# Fitting a nanobody to the loops and strands of centromere protein V

How can a binder grip a surface made partly of loops and partly of β-strands? The site on centromere protein V from Cocoseae posed this problem, offering greasy side chains, scattered charges and exposed backbone groups, all of which need suitable partners once water is displaced. The binder was a 125-residue nanobody. All structures here were modelled, and every verdict on binding is a prediction drawn from the computed interface, with nothing measured.

Target sequence: MKRGWLYPIKPISSSRFVSNSSLLRMSVETVIHNGGCHCKRVRWQAEAPPSVVGCTCNCSNCSMRGSTHFVVPNDKFKLMEESEQFLTTYTFGTHSAKHIFCKVCGITSFYKQRGNPDGVAIVISCVDPGTLKHYEIKYFDGKGLLKI

Starting nanobody: QVQLVESGGGSVQAGGSLRLSCAASGTDVTIYAMGWFRQAPGKEREGVAALDLLYGRTYYADSVKGRFTVSLDNAKNTVYLQMNSLKPEDTALYYCAATSRYFYYELRASDFDYWGQGTQVTVSA

The predicted pose of the binder on its target:
Amino acid sequence: MKRGWLYPIKPISSSRFVSNSSLLRMSVETVIHNGGCHCKRVRWQAEAPPSVVGCTCNCSNCSMRGSTHFVVPNDKFKLMEESEQFLTTYTFGTHSAKHIFCKVCGITSFYKQRGNPDGVAIVISCVDPGTLKHYEIKYFDGKGLLKI
Amino acid sequence: QVQLVESGGGSVQAGGSLRLSCAASGTDVTIYAMGWFRQAPGKEREGVAALDLLYGRTYYADSVKGRFTVSLDNAKNTVYLQMNSLKPEDTALYYCAATSRYFYYELRASDFDYWGQGTQVTVSA
Repeated sequence: MKRGWLYPIKPISSSRFVSNSSLLRMSVETVIHNGGCHCKRVRWQAEAPPSVVGCTCNCSNCSMRGSTHFVVPNDKFKLMEESEQFLTTYTFGTHSAKHIFCKVCGITSFYKQRGNPDGVAIVISCVDPGTLKHYEIKYFDGKGLLKI
Repeated sequence: QVQLVESGGGSVQAGGSLRLSCAASGTDVTIYAMGWFRQAPGKEREGVAALDLLYGRTYYADSVKGRFTVSLDNAKNTVYLQMNSLKPEDTALYYCAATSRYFYYELRASDFDYWGQGTQVTVSA
């Protein structure tokens, strides 16, 4: 049986937003970051630069999960089709926040943020080695954003 | 190092139009996004518009949606802000900003690493 992706993943063409100055680059290269949960039943791809700014939120759920993430647009994230059956969802508060995790190993490797419907949060520690060359961390105070 | 030079500011009557320009130059820096911010007297600096150079997406503050358009001339390393249907409350010092860090978040001044000197826009009633 052939495994498939829910959506095709294609690299961004190098001709998009090309800078014509050797001193300044107004276009950027991206890579495909592969990743998923610990047991590898949940697998995905995310297109992003090799260097990103990660975010850490100090809300009660994020603190307990210990996660740092970066965000990609929805159309730059592709979930392996067979992975969907292993996802389960936890909701809390007003039930508008949804945390997705592998039902077998319990790992949240990606999720949807409240208030960011156009993006997918990628858990940095769940990115496979080799493509993410650098990240820096930006801290957000999430305690005032959600009543839990 | 990135240098940003704004131009195109001036005075206009309400309902008029202006086009701001931001010429970018520098060495060995990749720019992931450029944006426009403004500061009116007695007010905090606020985000106006941004262009994500990585994914080609544009973002606008609610107060300017449908009136302002951000665009890029890649051959000139220049970002434009076309401002139509100007209102007196658009009066402000307008700054061009750029970031060499990848992010995919709301417009925030703290996310931008490089700033121009600003260009004044004055809209009279």

Numbering runs sequentially along each chain, without an antibody scheme. Each variant was built from the current lead, the best design up to that point, and compared with it.

## CDR1, CDR2 and their surroundings

The combination L53V, Y55M and S110I gave a predicted loss. In the starting nanobody, L53 rested on target M26, Y55 lay against target P73 and K76 while hydrogen-bonding to the backbone of E47, and S110 grazed target K138. Methionine cannot replace a tyrosine hydroxyl, but the variant could not be placed reliably, and no single substitution could be blamed.

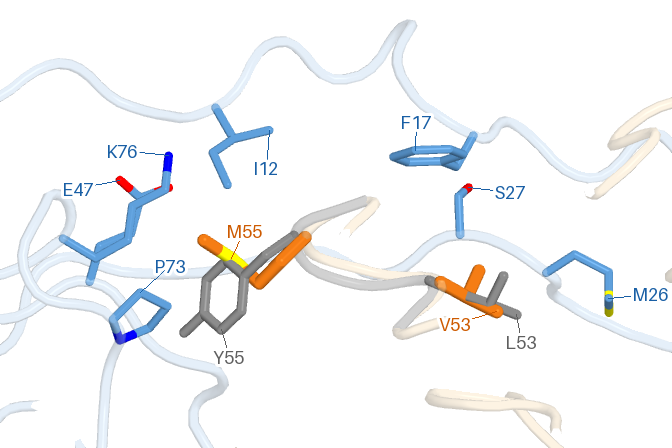
Y55M and L53V overlaid on the earlier pose near target M26, E47, P73 and K76, with old side chains gray, new ones orange and target residues blue. In every panel, a dashed line is a polar contact in that particular model; the text goes by what most predictions agree on, which may be fewer bonds.

With V29P, L54K and Y104R, computed binding went down. Binder V29 had shared a backbone hydrogen bond with target R25, L54 had touched target V28, T30 and P49, and Y104 had no regular partner. Proline lacks an amide hydrogen, and lysine brings charge to a largely nonpolar patch. Either might have hurt, but the variant's pose was too uncertain to tell.

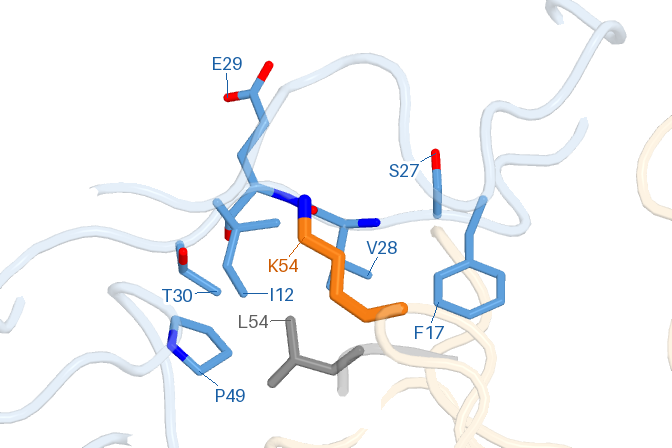
L54K overlaid on the earlier pose beside target V28, T30 and P49.

V29I outperformed the starting design in silico and became the current lead. Isoleucine kept the backbone hydrogen bond with target R25, and the pose shifted. It adds a carbon while preserving valine's β-branching, which suits an extended backbone, although no new contact accounted for the gain.

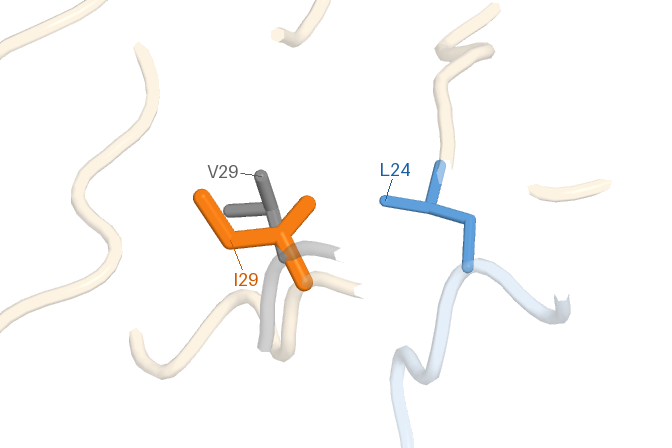
V29I near target L24, with the old binder overlaid on the new pose.

Predicted affinity fell when T27L, D28E and S110G were combined. The original residues made only glancing contacts: binder T27 with target S22, D28 with target S22 and L23, and S110 with target K138. The variant had no dependable pose, so the cause remained unclear.

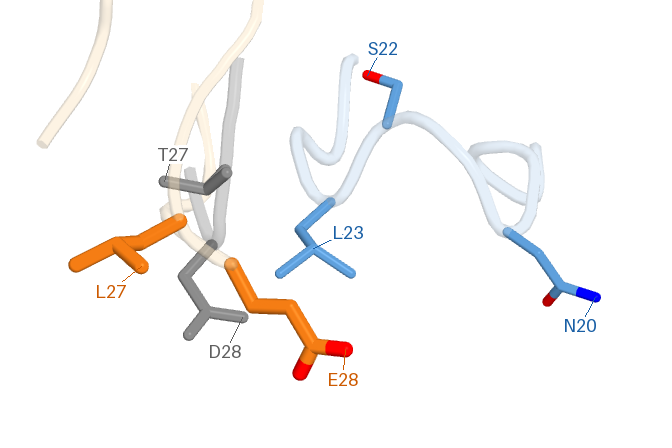
D28E and T27L near target N20, S22 and L23.

R57N produced a large predicted loss. The binder's arginine had leaned on target P73 and formed a salt bridge with target D75. Asparagine is shorter and neutral, so it probably could fill neither role, though the model offered no trustworthy pose to check.

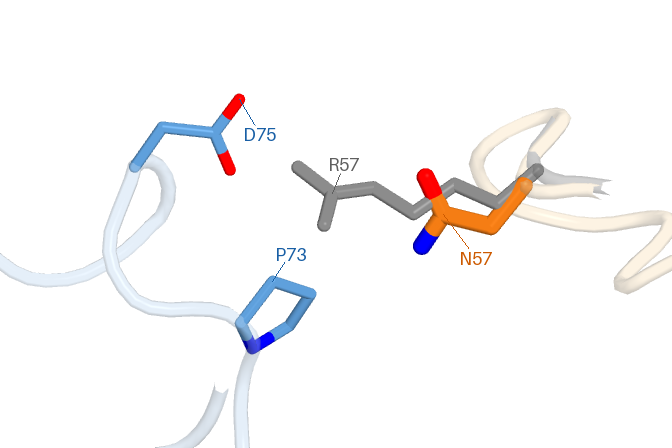
R57N overlaid on the earlier pose next to target P73 and D75.

The predicted effect of I29F was negative. Phenylalanine reached target L24 and M26, but the pose moved, and binder positions 29 and 31 both lost their backbone hydrogen bonds with target R25. Binder L53 also left target M26, and R101 left target E136. The ring apparently bought its contacts at the expense of the backbone pairing.

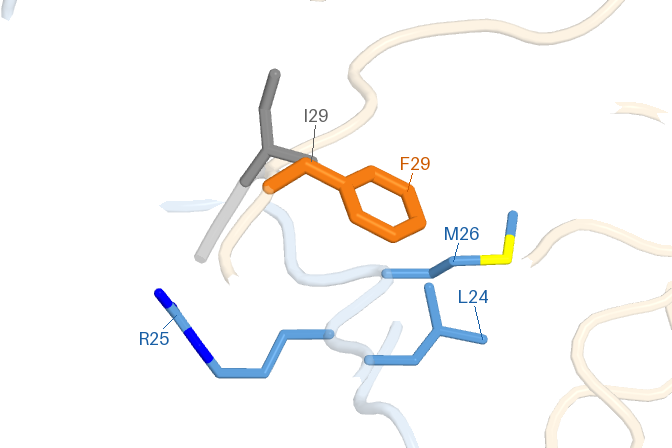
I29F among target L24, R25 and M26, with the old binder overlaid on the new pose.

## The patch around target P49

L54V brought a large predicted gain and joined V29I in the current lead. Valine kept leucine's contacts with target V28 and P49 but no longer reached target T30. As the pose shifted, framework N74 gained a hydrogen bond to the backbone of target M26, and binder F103 met target K138. The shorter side chain may have let the nanobody settle better, enough to outweigh binder R108 approaching the like charge of K138.

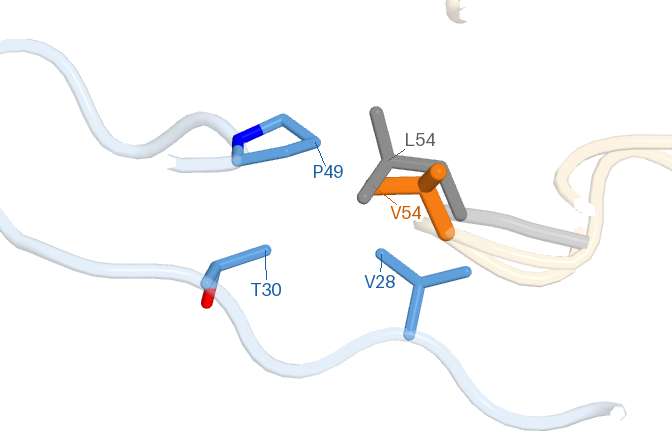
L54V beside target V28, T30 and P49.

Computed binding dropped sharply with Y55L. Tyrosine had covered target P73 and K76 and hydrogen-bonded to the backbone of target E47, whereas the leucine variant found no reliable placement. Like the methionine tried earlier, leucine lacks both ring and hydroxyl, suggesting that greasiness alone was insufficient here.

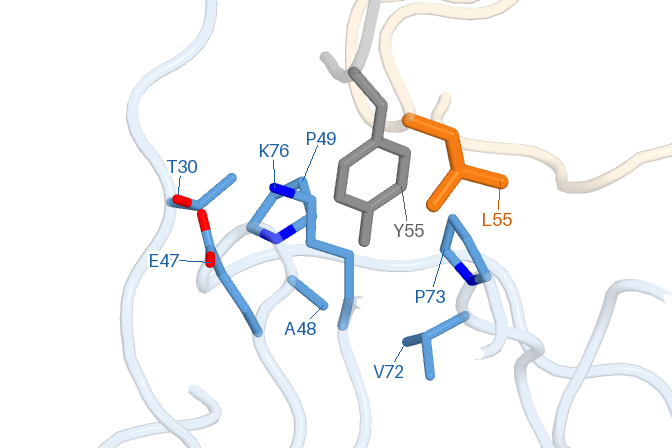
Y55L overlaid on the earlier pose near target E47, P73 and K76.

Y102Q underperformed the current lead in silico. By now, this CDR3 tyrosine lay against target P49 and V52, paired its backbone with V53 and hydrogen-bonded to the backbone of V71. Glutamine only brushed target V53, F70 and V71, and in the shifted pose binder R101 lost its salt bridge with target E136. A flexible amide seemed a poor substitute for a rigid ring carrying a polar tip.

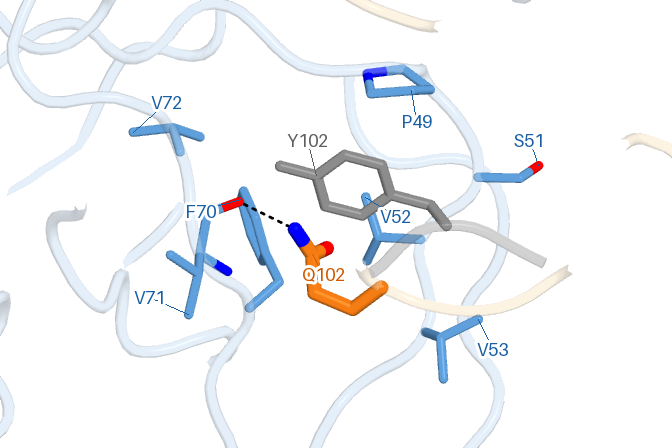
Y102Q near target P49, V52, V53 and V71.

## The target loop from S22 to V28

G26R caused a steep fall in predicted affinity. The binder's glycine had skimmed target S22, L23 and L24, but arginine found no lasting partner. The pose moved, breaking the backbone hydrogen bond from binder I29 to target R25 and separating binder T30 from R25 and binder I31 from target M26.

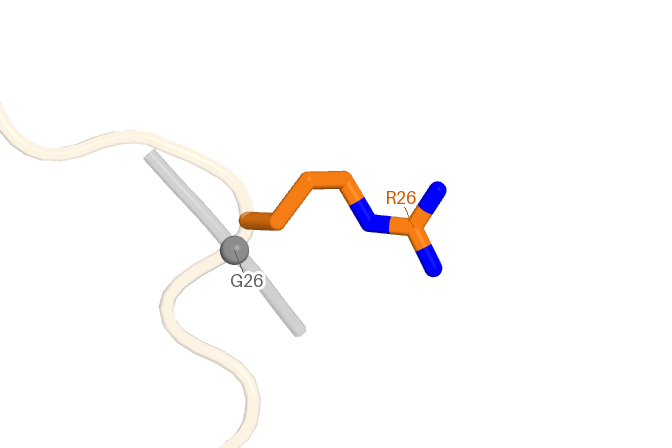
G26R with the old binder overlaid on the new pose, and no target residue close enough to draw.

For G26M, the predicted effect was also strongly negative. Methionine did contact target L24, and the shifted pose let binder L53 pair its backbone with target V28. However, binder I29 and I31 both lost their backbone hydrogen bonds with target R25, apparently a poor exchange.

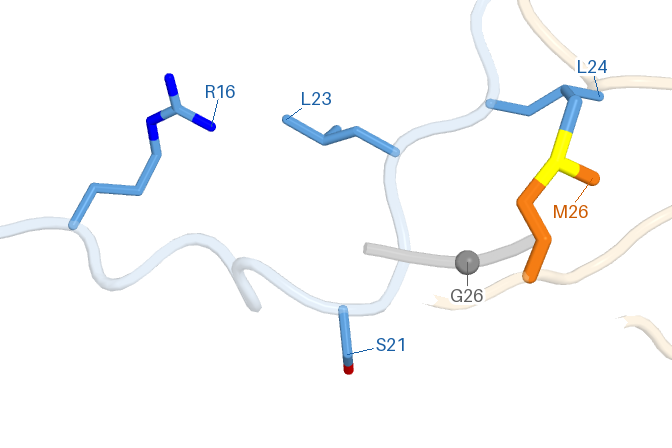
G26M near target S21, L23 and L24.

G26I gave a predicted loss, though a smaller one. Isoleucine merely grazed target M26. Despite new hydrogen bonds to the backbone of target V28 and S51, the bond between binder I29 and target R25 broke again. All three replacements disrupted it, suggesting that glycine's small size or backbone freedom helped CDR1 align with the target loop.

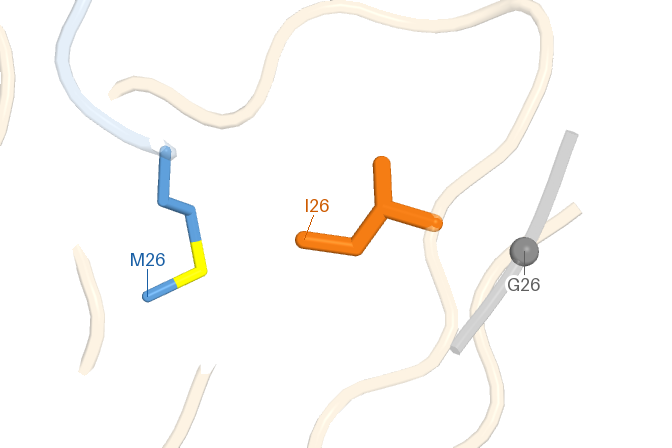
G26I near target M26, with the old binder overlaid on the new pose.

Computed binding went down with D28I. Isoleucine sat against target L23, which aspartate had only brushed, but the pose shifted. Binder T30 lost contact with target R25, and N74 lost its hydrogen bond to target M26. These losses seemingly outweighed the new hydrophobic contact.

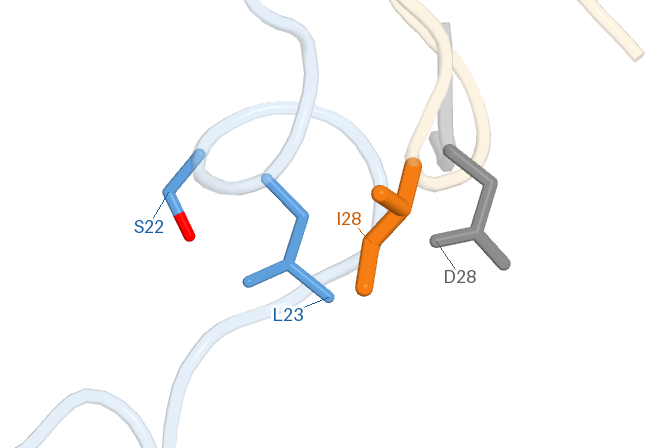
D28I beside target S22 and L23.

L53Y lowered predicted affinity. Tyrosine retained leucine's contact with target M26 and added a backbone hydrogen bond with target V28, while binder T30 gained a hydrogen bond to target R25. Yet binder I31 and N77 both left target L24, and N74 lost its bond to M26. The larger ring may have displaced the nanobody from its seat around these residues.

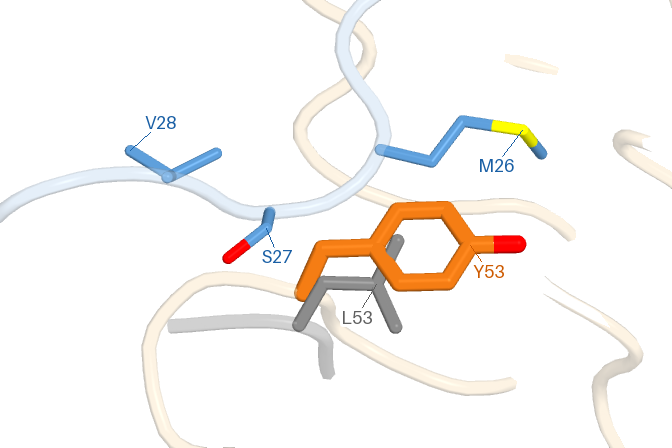
L53Y next to target M26, S27 and V28.

## CDR3 and the edge of CDR1

Together, T99R, R101Y and Y104W yielded a predicted gain, and all three were carried forward. Binder position 99 had no consistent target contact before or after. Y101 stayed against target V53 but gave up arginine's salt bridge with E136. W104 kept tyrosine's contacts with target V71, V72 and P73, extended to N116, D118 and G119, and hydrogen-bonded to N116. The shifted pose also eased the close approach of binder R108 to target K138. The broad indole is a plausible contributor, but no variant isolated it.

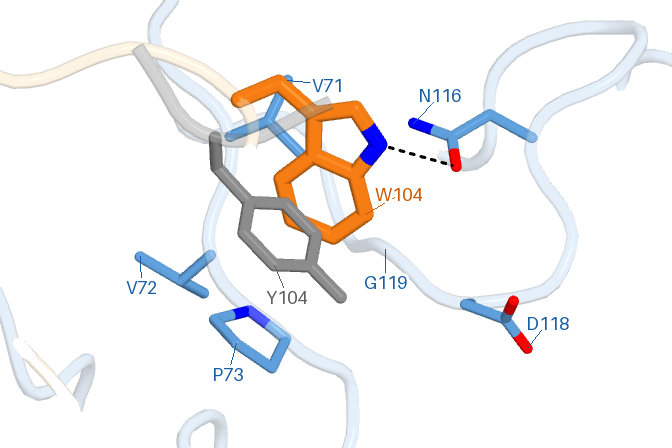
Y104W among target V71, V72, P73, N116, D118 and G119.

The predicted effect of E106L was positive, making it the current lead. Neither glutamate nor leucine touched the target consistently. Elsewhere, binder Y105 gained a hydrogen bond to target N116, and Y55 came to rest against target E47. Any benefit was probably indirect, perhaps through the shape or charge of CDR3.

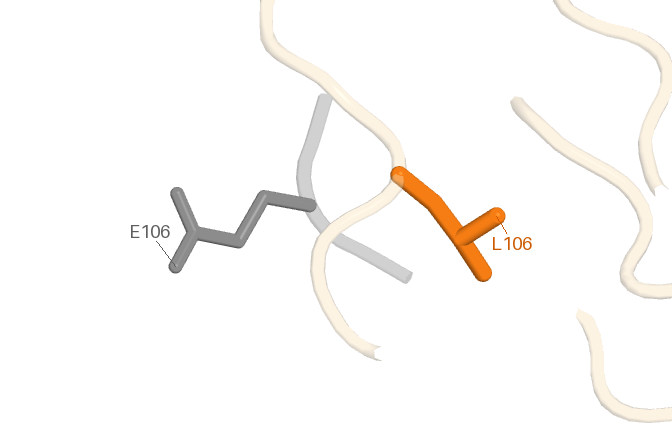
E106L with the old binder overlaid on the new pose, and no target residue near enough to show.

Y102L underperformed by a wide margin in silico. Leucine kept the contact with target P49 but lost V52 and the hydrogen bonds to V53 and V71. Binder Y105 lost its bond to target N116, I29 its backbone bond to target L23, and D111 its salt bridge with target K138. Since both polar and aliphatic replacements lowered computed binding, this position probably needed tyrosine's combination of ring and hydroxyl.

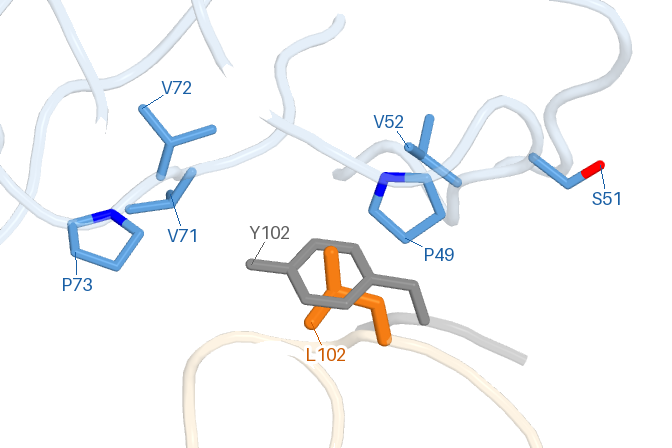
Y102L near target P49, V52 and V71.

D28M left predicted affinity essentially unchanged and was not kept. In the current lead, binder D28 had a backbone hydrogen bond with target L23. Methionine only grazed L23, and binder I29 lost its bond to that residue too. The contacts did not explain why these losses cost so little.

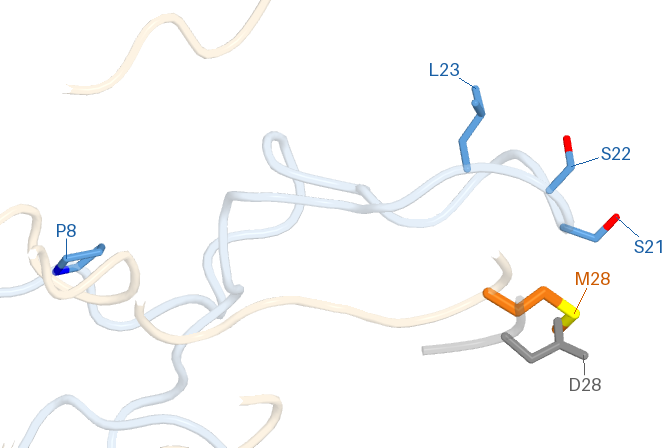
D28M near target S21, S22 and L23.

## What the target wants from a binder

The best design carried V29I, L54V, T99R, R101Y, Y104W and E106L. It had a confidently modelled interface and showed a large predicted gain over the start.

Final nanobody: QVQLVESGGGSVQAGGSLRLSCAASGTDITIYAMGWFRQAPGKEREGVAALDLVYGRTYYADSVKGRFTVSLDNAKNTVYLQMNSLKPEDTALYYCAARSYYFWYLLRASDFDYWGQGTQVTVSA

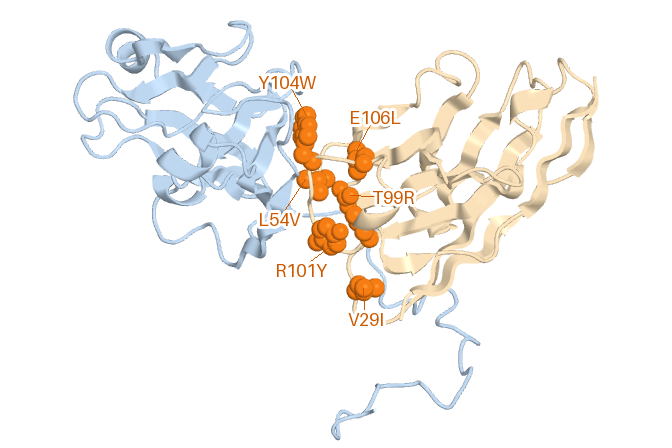
The final complex, with the target pale blue, the binder pale orange and side chains that differ from the start as orange spheres.

The predictions favor a CDR1 that pairs its backbone with the target loop at R25, with glycine at binder position 26 and isoleucine at 29. Binder I31, M34 and L53 supply nonpolar cover for target M26. In CDR2, they favor a compact valine at 54 against target V28 and P49, tyrosine at 55 reaching the E47 backbone, and arginine at 57 beside P73, although its early salt bridge was absent from the final model.

Across the strands, the predictions favor an aromatic CDR3. Binder Y102 ties together target V53 and V71, flanked by Y101 and F103, while W104 and Y105 reach target N116 and binder D111 pairs with target K138. Leucine is preferred to glutamate at binder position 106, even without direct contact.

The models argue against bulky side chains at binder position 26, aromatic rings at 29 or 53, and stripping the tyrosines from 55 or 102. Above all, they disfavor gaining a local contact by disturbing the backbone hydrogen bonds along the target loop.